A lone phenylalanine is the only aromatic residue at this site on the chromosomal replication initiation protein of bacterium BMS3Abin08. It forms a small hydrophobic patch with nearby valines, on a surface rich in arginine and lysine.

The target sequence, possibly a single domain: MGRYDMEEIIELVAQECGVTKDDILKGRDREARKAAVYLTKKHTEVTNREIGKWFGGVSYSAVSKVMERTEQEMEANRNMRRRINRMNKKLSQVKG

The starting design, a helical minibinder of 93 residues: MLSKEMIEKVLNVLEDAEWVLGQIEMALKKKGGHTKEQREKLKKFKKELKEMIKYLENILKNADKDYDEEKILKKLESIKKVIEEYFKFIDSM

This is the structural model for those sequences.
Amino acid sequence: MGRYDMEEIIELVAQECGVTKDDILKGRDREARKAAVYLTKKHTEVTNREIGKWFGGVSYSAVSKVMERTEQEMEANRNMRRRINRMNKKLSQVKG
Amino acid sequence: MLSKEMIEKVLNVLEDAEWVLGQIEMALKKKGGHTKEQREKLKKFKKELKEMIKYLENILKNADKDYDEEKILKKLESIKKVIEEYFKFIDSM
């Protein structure tokens, strides 16, 4: 989305999850990876192929699997949903 | 029959392995940027990850069968170690 870029999303996720940007971009931290992929799809118009490029070169298939699984887990897990929604709220507050 | 806790652990490790495999596949498609030795190590990781993913997928497909969950936990730790080795290798590149 033109109002947010990937850099801003990665910075927020790094801060909220207590990991480095490198950990997120390489996908080392499962929870930060999930949040970053989900929030990027929610707040930008990029394809899974573009998301893979932003994460330093991962296949769009792997991105798609992470997105699908994250959506399923958010439906079943209130704590996961609360954590991601908190980051959604912070993104909305920054850009208005 | 696998416990819900074990199924979740298997699914988590499967996701990690699939992500790493996705990275390796993209890295191997690149022209240049890797030495011959680095490409051979990536191919070795790819082969190992494909075998481990097949194992994990089979466990999930047959989750209604009786399993020794301690053996599954040991295999999951082995798989996590390979993933850690991959990231150490990537850090050294």
């Amino acid at each position: 989305m033109g109002r947010y870029d990937m850099e801003e999303i990665i910075e927020l996720v790094a801060q909220e999850c207590g990991v480095t940007k490198d950990d997120i971009l390489k996908g080392r931290d499962r929870e930060a990876r999930k949040a970053a992929v989900y929030l990027t799809k929610k707040h930008t118009e990029v394809t899974n192929r573009e998301i893979g490029k932003w994460f330093g070169g991962v296949s769009y298939s792997a991105v798609s699997k992470v997105m699908e699984r994250t959506e399923q887990e958010m439906e079943a897990n209130r704590n996961m949903r609360r954590r991601i929604n908190r980051m959604n709220k912070k993104l909305s507050q920054v850009k208005g | 029959m696998l416990s819900k806790e074990m199924i979740e652990k298997v699914l988590n490790v499967l996701e990690d392995a699939e992500w790493v495999l996705g990275q390796i596949e993209m890295a191997l498609k690149k022209k240049g940027g890797h030495t011959k030795e680095q490409r051979e190590k990536l191919k070795k990781f790819k082969k190992e990850l494909k075998e481990m993913i097949k194992y994990l997928e089979n466990i999930l497909k047959n989750a209604d069968k009786d399993y020794d969950e301690e053996k599954i936990l040991k295999k999951l730790e082995s798989i996590k170690k390979v993933i850690e080795e991959y990231f150490k290798f990537i850090d050294s590149m």

All structures and binding outcomes here are computed predictions, not laboratory observations. Each candidate modifies the best design so far, and its replacements carry forward only if it ranks higher.

## Threonine at 16

What does threonine in place of Asp16 do in the binder's first helix? The candidate ranks lower. Aspartate forms salt bridges with target Arg30 and Arg33, whereas uncharged threonine only grazes Arg33.

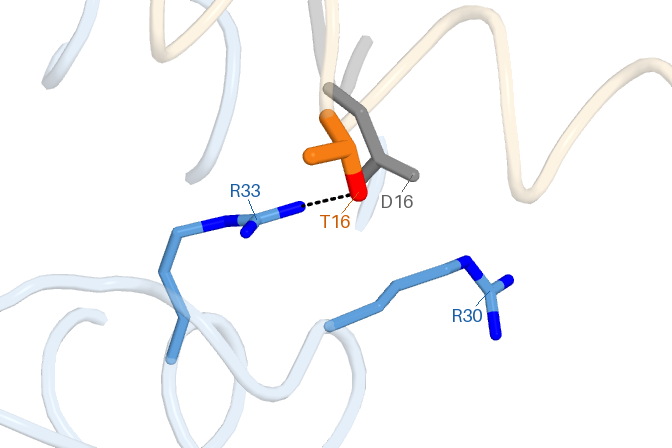
Threonine (orange) in place of Asp16 (gray), with target Arg30 and Arg33 (blue). Each close-up shows one of several predicted models, with close polar atoms joined by dashes; the text follows the consensus of the predictions, so the two can differ.

## Proline at 16

What about proline in place of Asp16? It too gives a poorer predicted binder. The same salt bridges disappear. Proline can also strain a helix, but lost charge is the likely common cause.

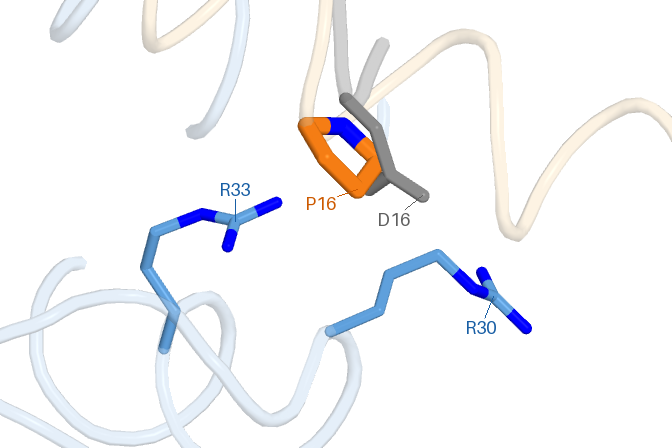
Proline in place of Asp16, with target Arg30 and Arg33.

## Arginine at 22

How does arginine in place of Gly22 fare, further along the helix? It ranks about the same. Glycine's backbone hydrogen bond to target Ser59 gives way to packing against target Val58 and Ala62, perhaps an even trade.

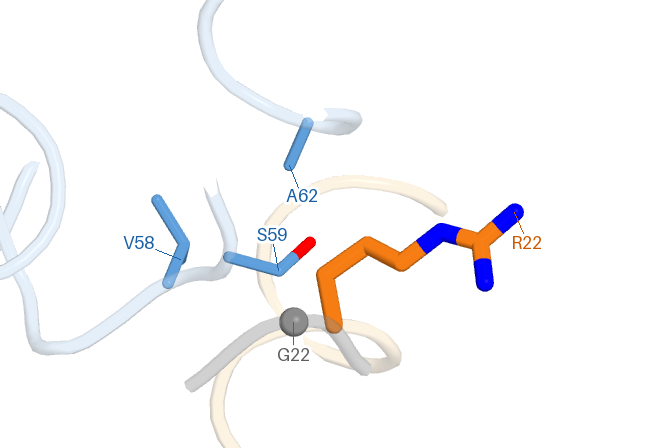
Arginine in place of Gly22, with target Val58, Ser59 and Ala62.

## Glutamine at 18

Does glutamine in place of Glu18 matter? The design ranks lower. This first-helix glutamate rests against target Lys65 and pairs with its charge. Glutamine, similar in size but neutral, holds no lasting contact, suggesting that charge secures this spot.

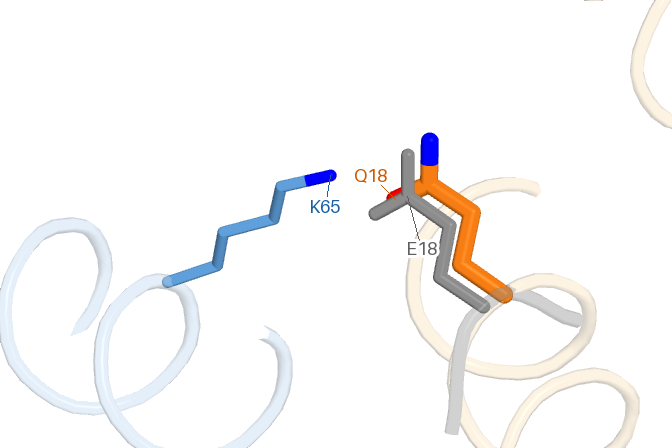
Glutamine in place of Glu18, with target Lys65.

## Tryptophan at 12

What comes of tryptophan in place of Asn12, earlier in the helix? The result is a better predicted binder, and Trp12 stays. Both residues lie against target Arg30, though asparagine's backbone hydrogen bond is lost. Arg30 also switches salt-bridge partners from binder Asp16 to Glu15. An aromatic ring can suit arginine's flat tip, but these contacts leave the cause open.

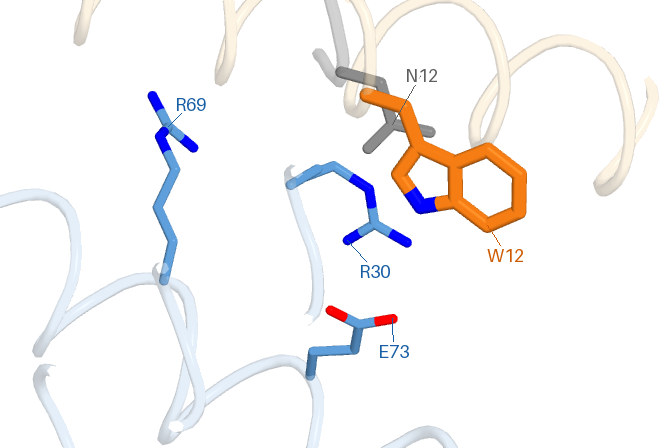
Tryptophan in place of Asn12, with target Arg30, Arg69 and Glu73.

## Aspartate at 15

And aspartate in place of Glu15, one turn along? The ranking hardly moves, so Glu15 remains. The shorter acid keeps salt bridges to target Arg30 and Lys34 and adds one to Arg69, but still sits near the target's negative Glu73.

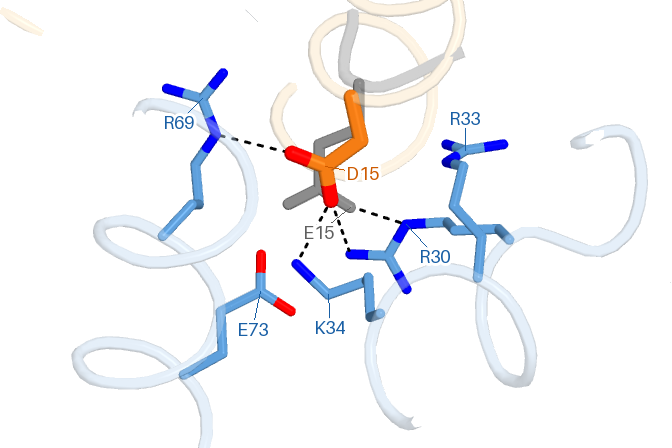
Aspartate in place of Glu15, with target Arg30, Arg33, Lys34, Arg69 and Glu73.

## Tyrosine at 14

What happens next door with tyrosine in place of Leu14? This candidate ranks lower. Either side chain merely brushes target Arg69, so local contacts explain little. Binder Gly22 loses its hydrogen bond to target Ser59, which may reflect a shifted helix.

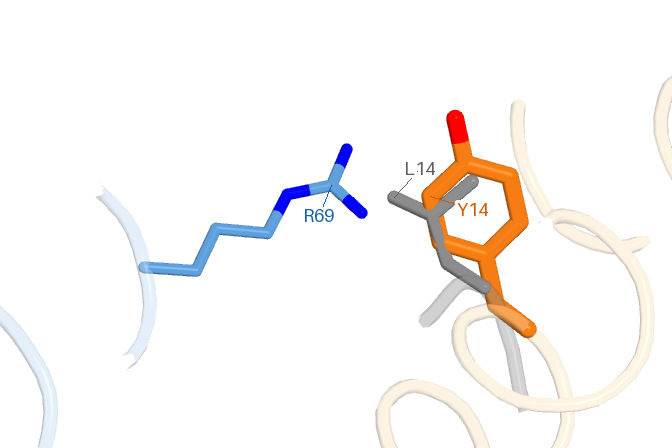
Tyrosine in place of Leu14, with target Arg69.

## Aspartate at 15, tyrosine at 87

What if aspartate in place of Glu15 comes with tyrosine in place of Phe87, in the third helix? The pair ranks higher, and both carry forward. Asp15 again adds a salt bridge to target Arg69, while Tyr87 leans on target Arg28 as phenylalanine does. Since Asp15 alone changes little, tyrosine or the combination seems responsible, though the added hydroxyl shows no new bond.

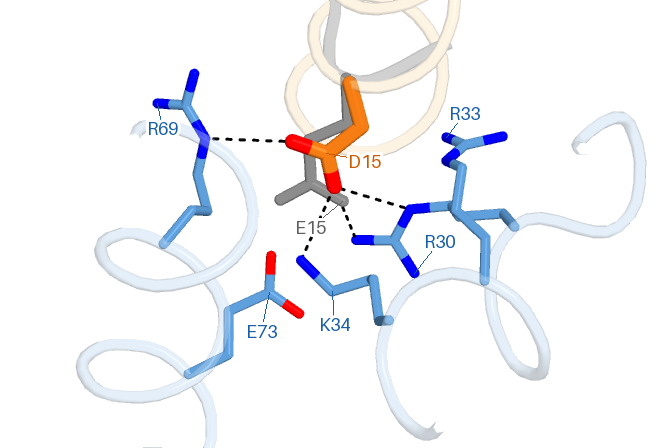
Aspartate in place of Glu15, with target Arg30, Arg33, Lys34, Arg69 and Glu73.

## Glutamate at 19

How does the first helix take glutamate in place of Trp19? The candidate is a far poorer predicted binder. Tryptophan covers target Arg33, Phe55, Val58, Val63 and Val66 and hydrogen-bonds to the backbone of Gly27. With glutamate, the binder cannot be placed reliably, probably because a small charged group is ill suited to this hydrophobic patch.

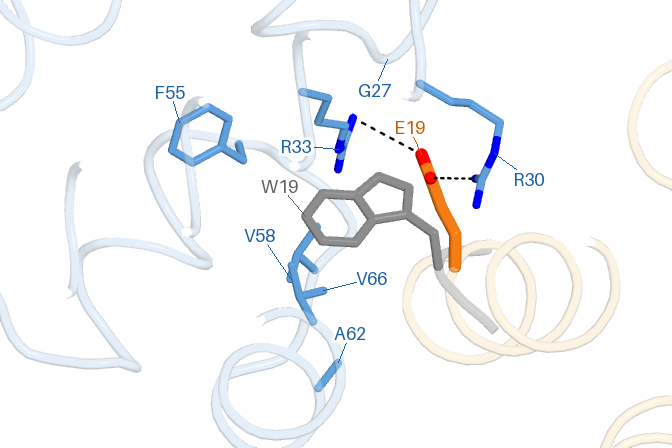
Glutamate in place of Trp19, with target residues including Gly27, Arg33, Phe55, Val58 and Val66.

## Glutamate at 91

Does glutamate in place of Asp91 make a difference in the third helix? The two designs rank about level. Either acid pairs with target Arg28, while salt bridges elsewhere rearrange to little net effect.

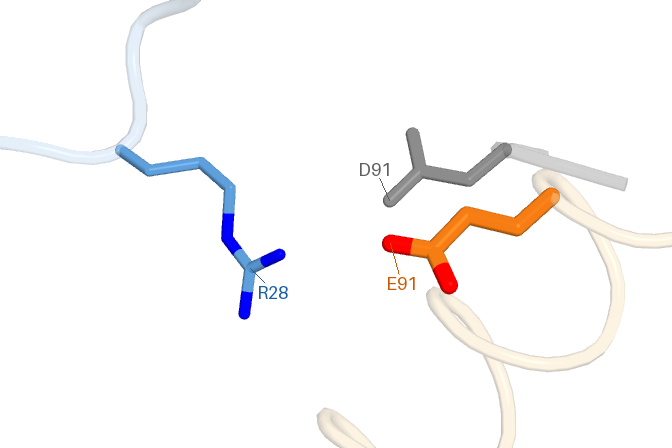
Glutamate in place of Asp91, with target Arg28.

## Glutamate at 12, leucine at 22

What follows from glutamate in place of Trp12 plus leucine in place of Gly22? Together they rank far lower. Glu12 stays against target Arg30 and adds a salt bridge. Leu22 meets target Ala62, but binder positions 22, 25 and 26 all lose contacts with target Ser59. That casts suspicion on leucine, although neither replacement is tested alone.

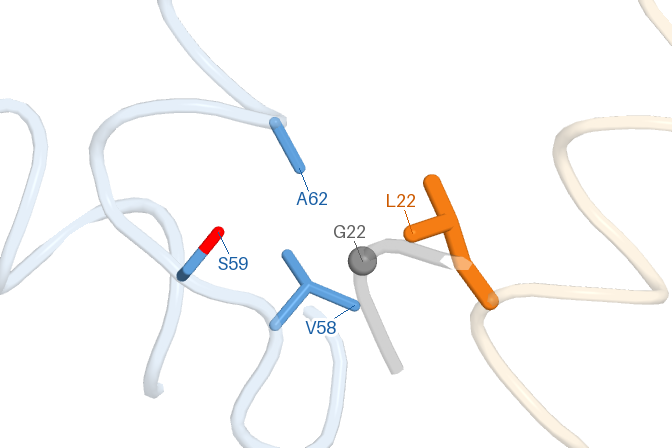
Leucine in place of Gly22, with target Val58, Ser59 and Ala62.

## Glutamine at 8

What does glutamine in place of Glu8 do, early in the first helix? It ranks higher and joins the best design so far. Glutamate has no stable target contact, and glutamine only skims target Asn77. The benefit may be indirect: binder Trp12 gains a hydrogen bond to target Glu73, although binder Asp15 loses its salt bridges to target Arg30 and Arg69.

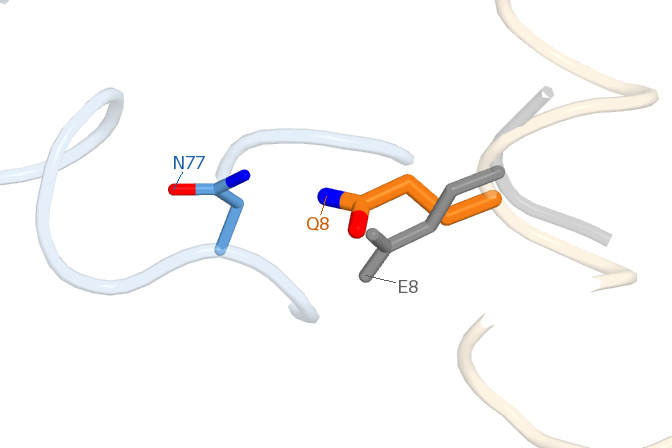
Glutamine in place of Glu8, with target Asn77.

## Alanine at 12

How does alanine in place of Trp12 compare? It is about as good a predicted binder, so Trp12 remains. Alanine still touches target Arg30 but lacks the bond to target Glu73, while binder Asp15 regains its Arg30 salt bridge. The large ring appears dispensable here.

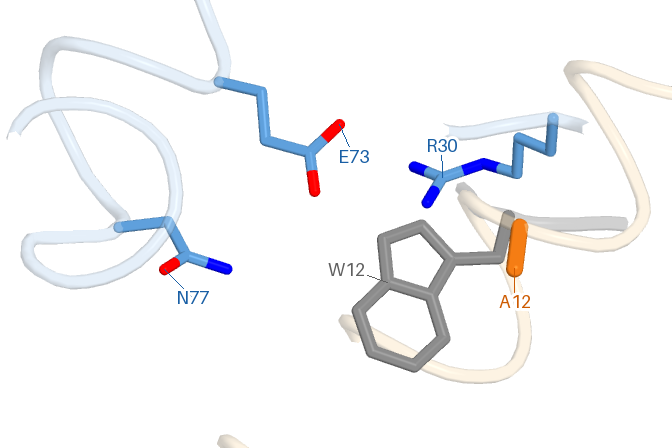
Alanine in place of Trp12, with target Arg30, Glu73 and Asn77.

## Threonine at 22

Where does threonine in place of Gly22 land? It ranks far lower. Threonine presses against target Val58 and Ala62, the backbone bond to Ser59 disappears, and binder Trp19 loses its bond to target Gly27. A branched side chain may keep the helix from settling close.

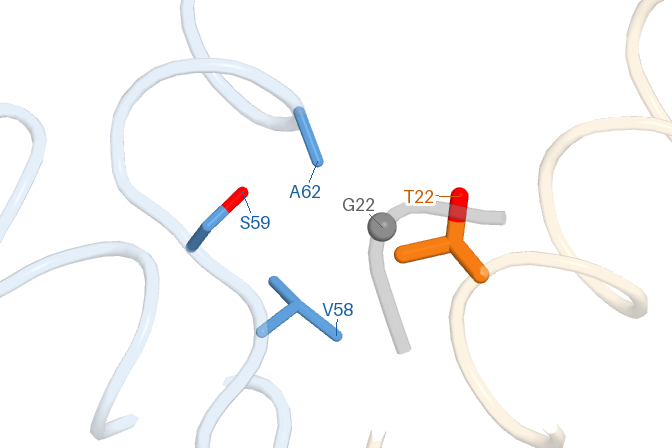
Threonine in place of Gly22, with target Val58, Ser59 and Ala62.

## Histidine at 22

And histidine in place of Gly22? This is also a far poorer predicted binder. Histidine contacts target Ala62, again at the cost of the Ser59 bond, and binder Leu14, Asp15 and Glu18 each lose packing. Size alone cannot explain it, since arginine is tolerated in the starting design; perhaps that flexible chain adapts where a ring or branch cannot.

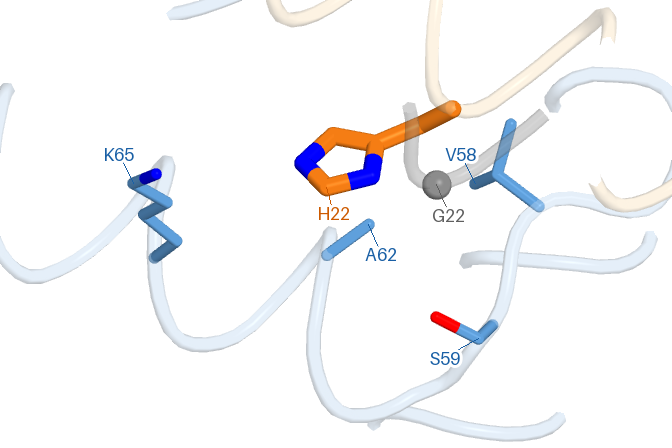
Histidine in place of Gly22, with target Val58, Ser59, Ala62 and Lys65.

## Glutamate at 15, arginine at 18

What about glutamate in place of Asp15 with arginine in place of Glu18? The candidate ranks far lower. Position 15 keeps its salt bridge to target Lys34. Position 18 gives up packing on target Lys65 and pairing with Arg69, and instead puts a positive charge beside Lys65. That reversal is the likelier cause, consistent with the glutamine result there.

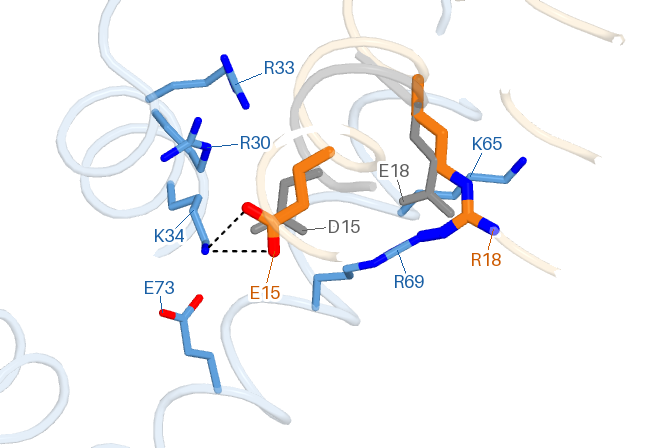
Glutamate in place of Asp15, with target Arg30, Arg33, Lys34, Lys65, Arg69 and Glu73.

## Glutamine at 25

Does glutamine in place of Glu25 change anything, late in the first helix? The ranking is essentially unchanged. Both residues scarcely reach target Ser59 and Ser61, so this charge seems to contribute little.

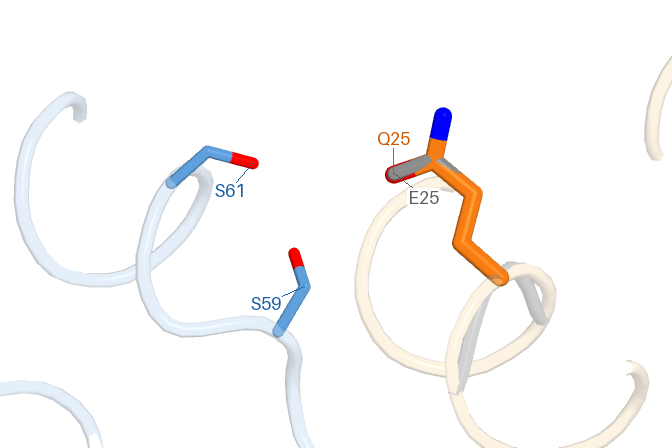
Glutamine in place of Glu25, with target Ser59 and Ser61.

## Glutamate at 15, methionine at 90

How does glutamate in place of Asp15 combine with methionine in place of Ile90? The pair ranks about the same and is not kept. Glu15 retains the salt bridge to target Lys34 and reaches Arg69. In the third helix, isoleucine's faint contact with target Arg28 fades with methionine, suggesting there is little to lose.

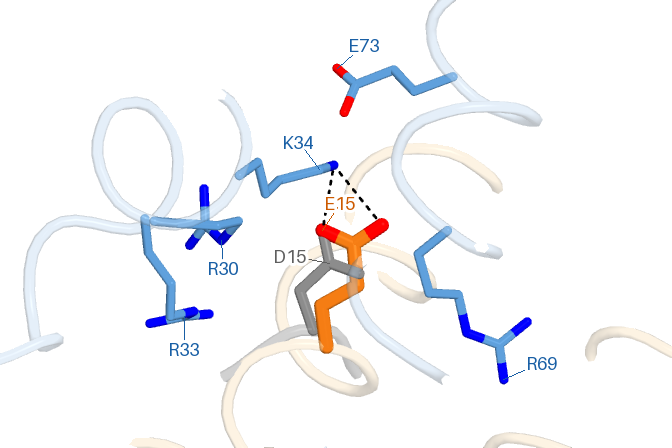
Glutamate in place of Asp15, with target Arg30, Arg33, Lys34, Arg69 and Glu73.

## What this target wants

The best design overall carries Gln8, Trp12, Asp15 and Tyr87, and is a far better predicted binder than the start, with a confidently modelled interface.

Its sequence: MLSKEMIQKVLWVLDDAEWVLGQIEMALKKKGGHTKEQREKLKKFKKELKEMIKYLENILKNADKDYDEEKILKKLESIKKVIEEYYKFIDSM

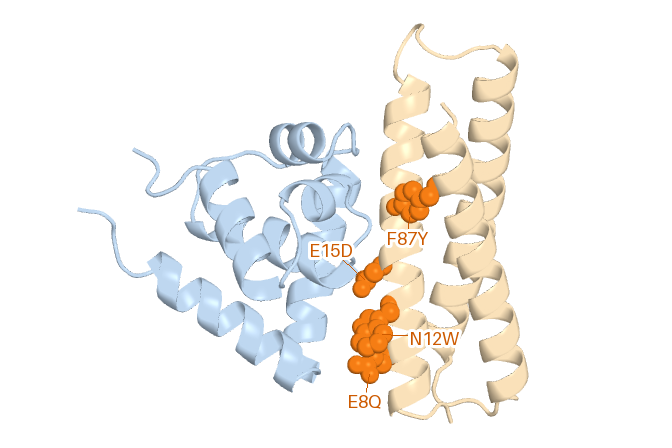
The final complex, with the target pale blue, the binder pale orange and side chains that differ from the start as orange spheres.

The predictions favor a helix that sets Trp19 on the hydrophobic patch around target Phe55 and brings Gly22 close to target Ser59, with binder Met26 against the same loop. Around that core they favor acids facing the target's positive charges: binder Asp16 with Arg33, Glu18 with Lys65 or Arg69, either acid at 15 with Lys34, and either at 91 with Arg28. Toward the edges, they favor the binder's neutral Gln8, tryptophan or alanine at 12, and Tyr87 against target Arg28, at least together with Asp15.

The changes to avoid, by the same predictions, are removing the negative charge at binder position 16 or 18, tyrosine at 14, an acid at 19, and branched or ring-bearing side chains at 22.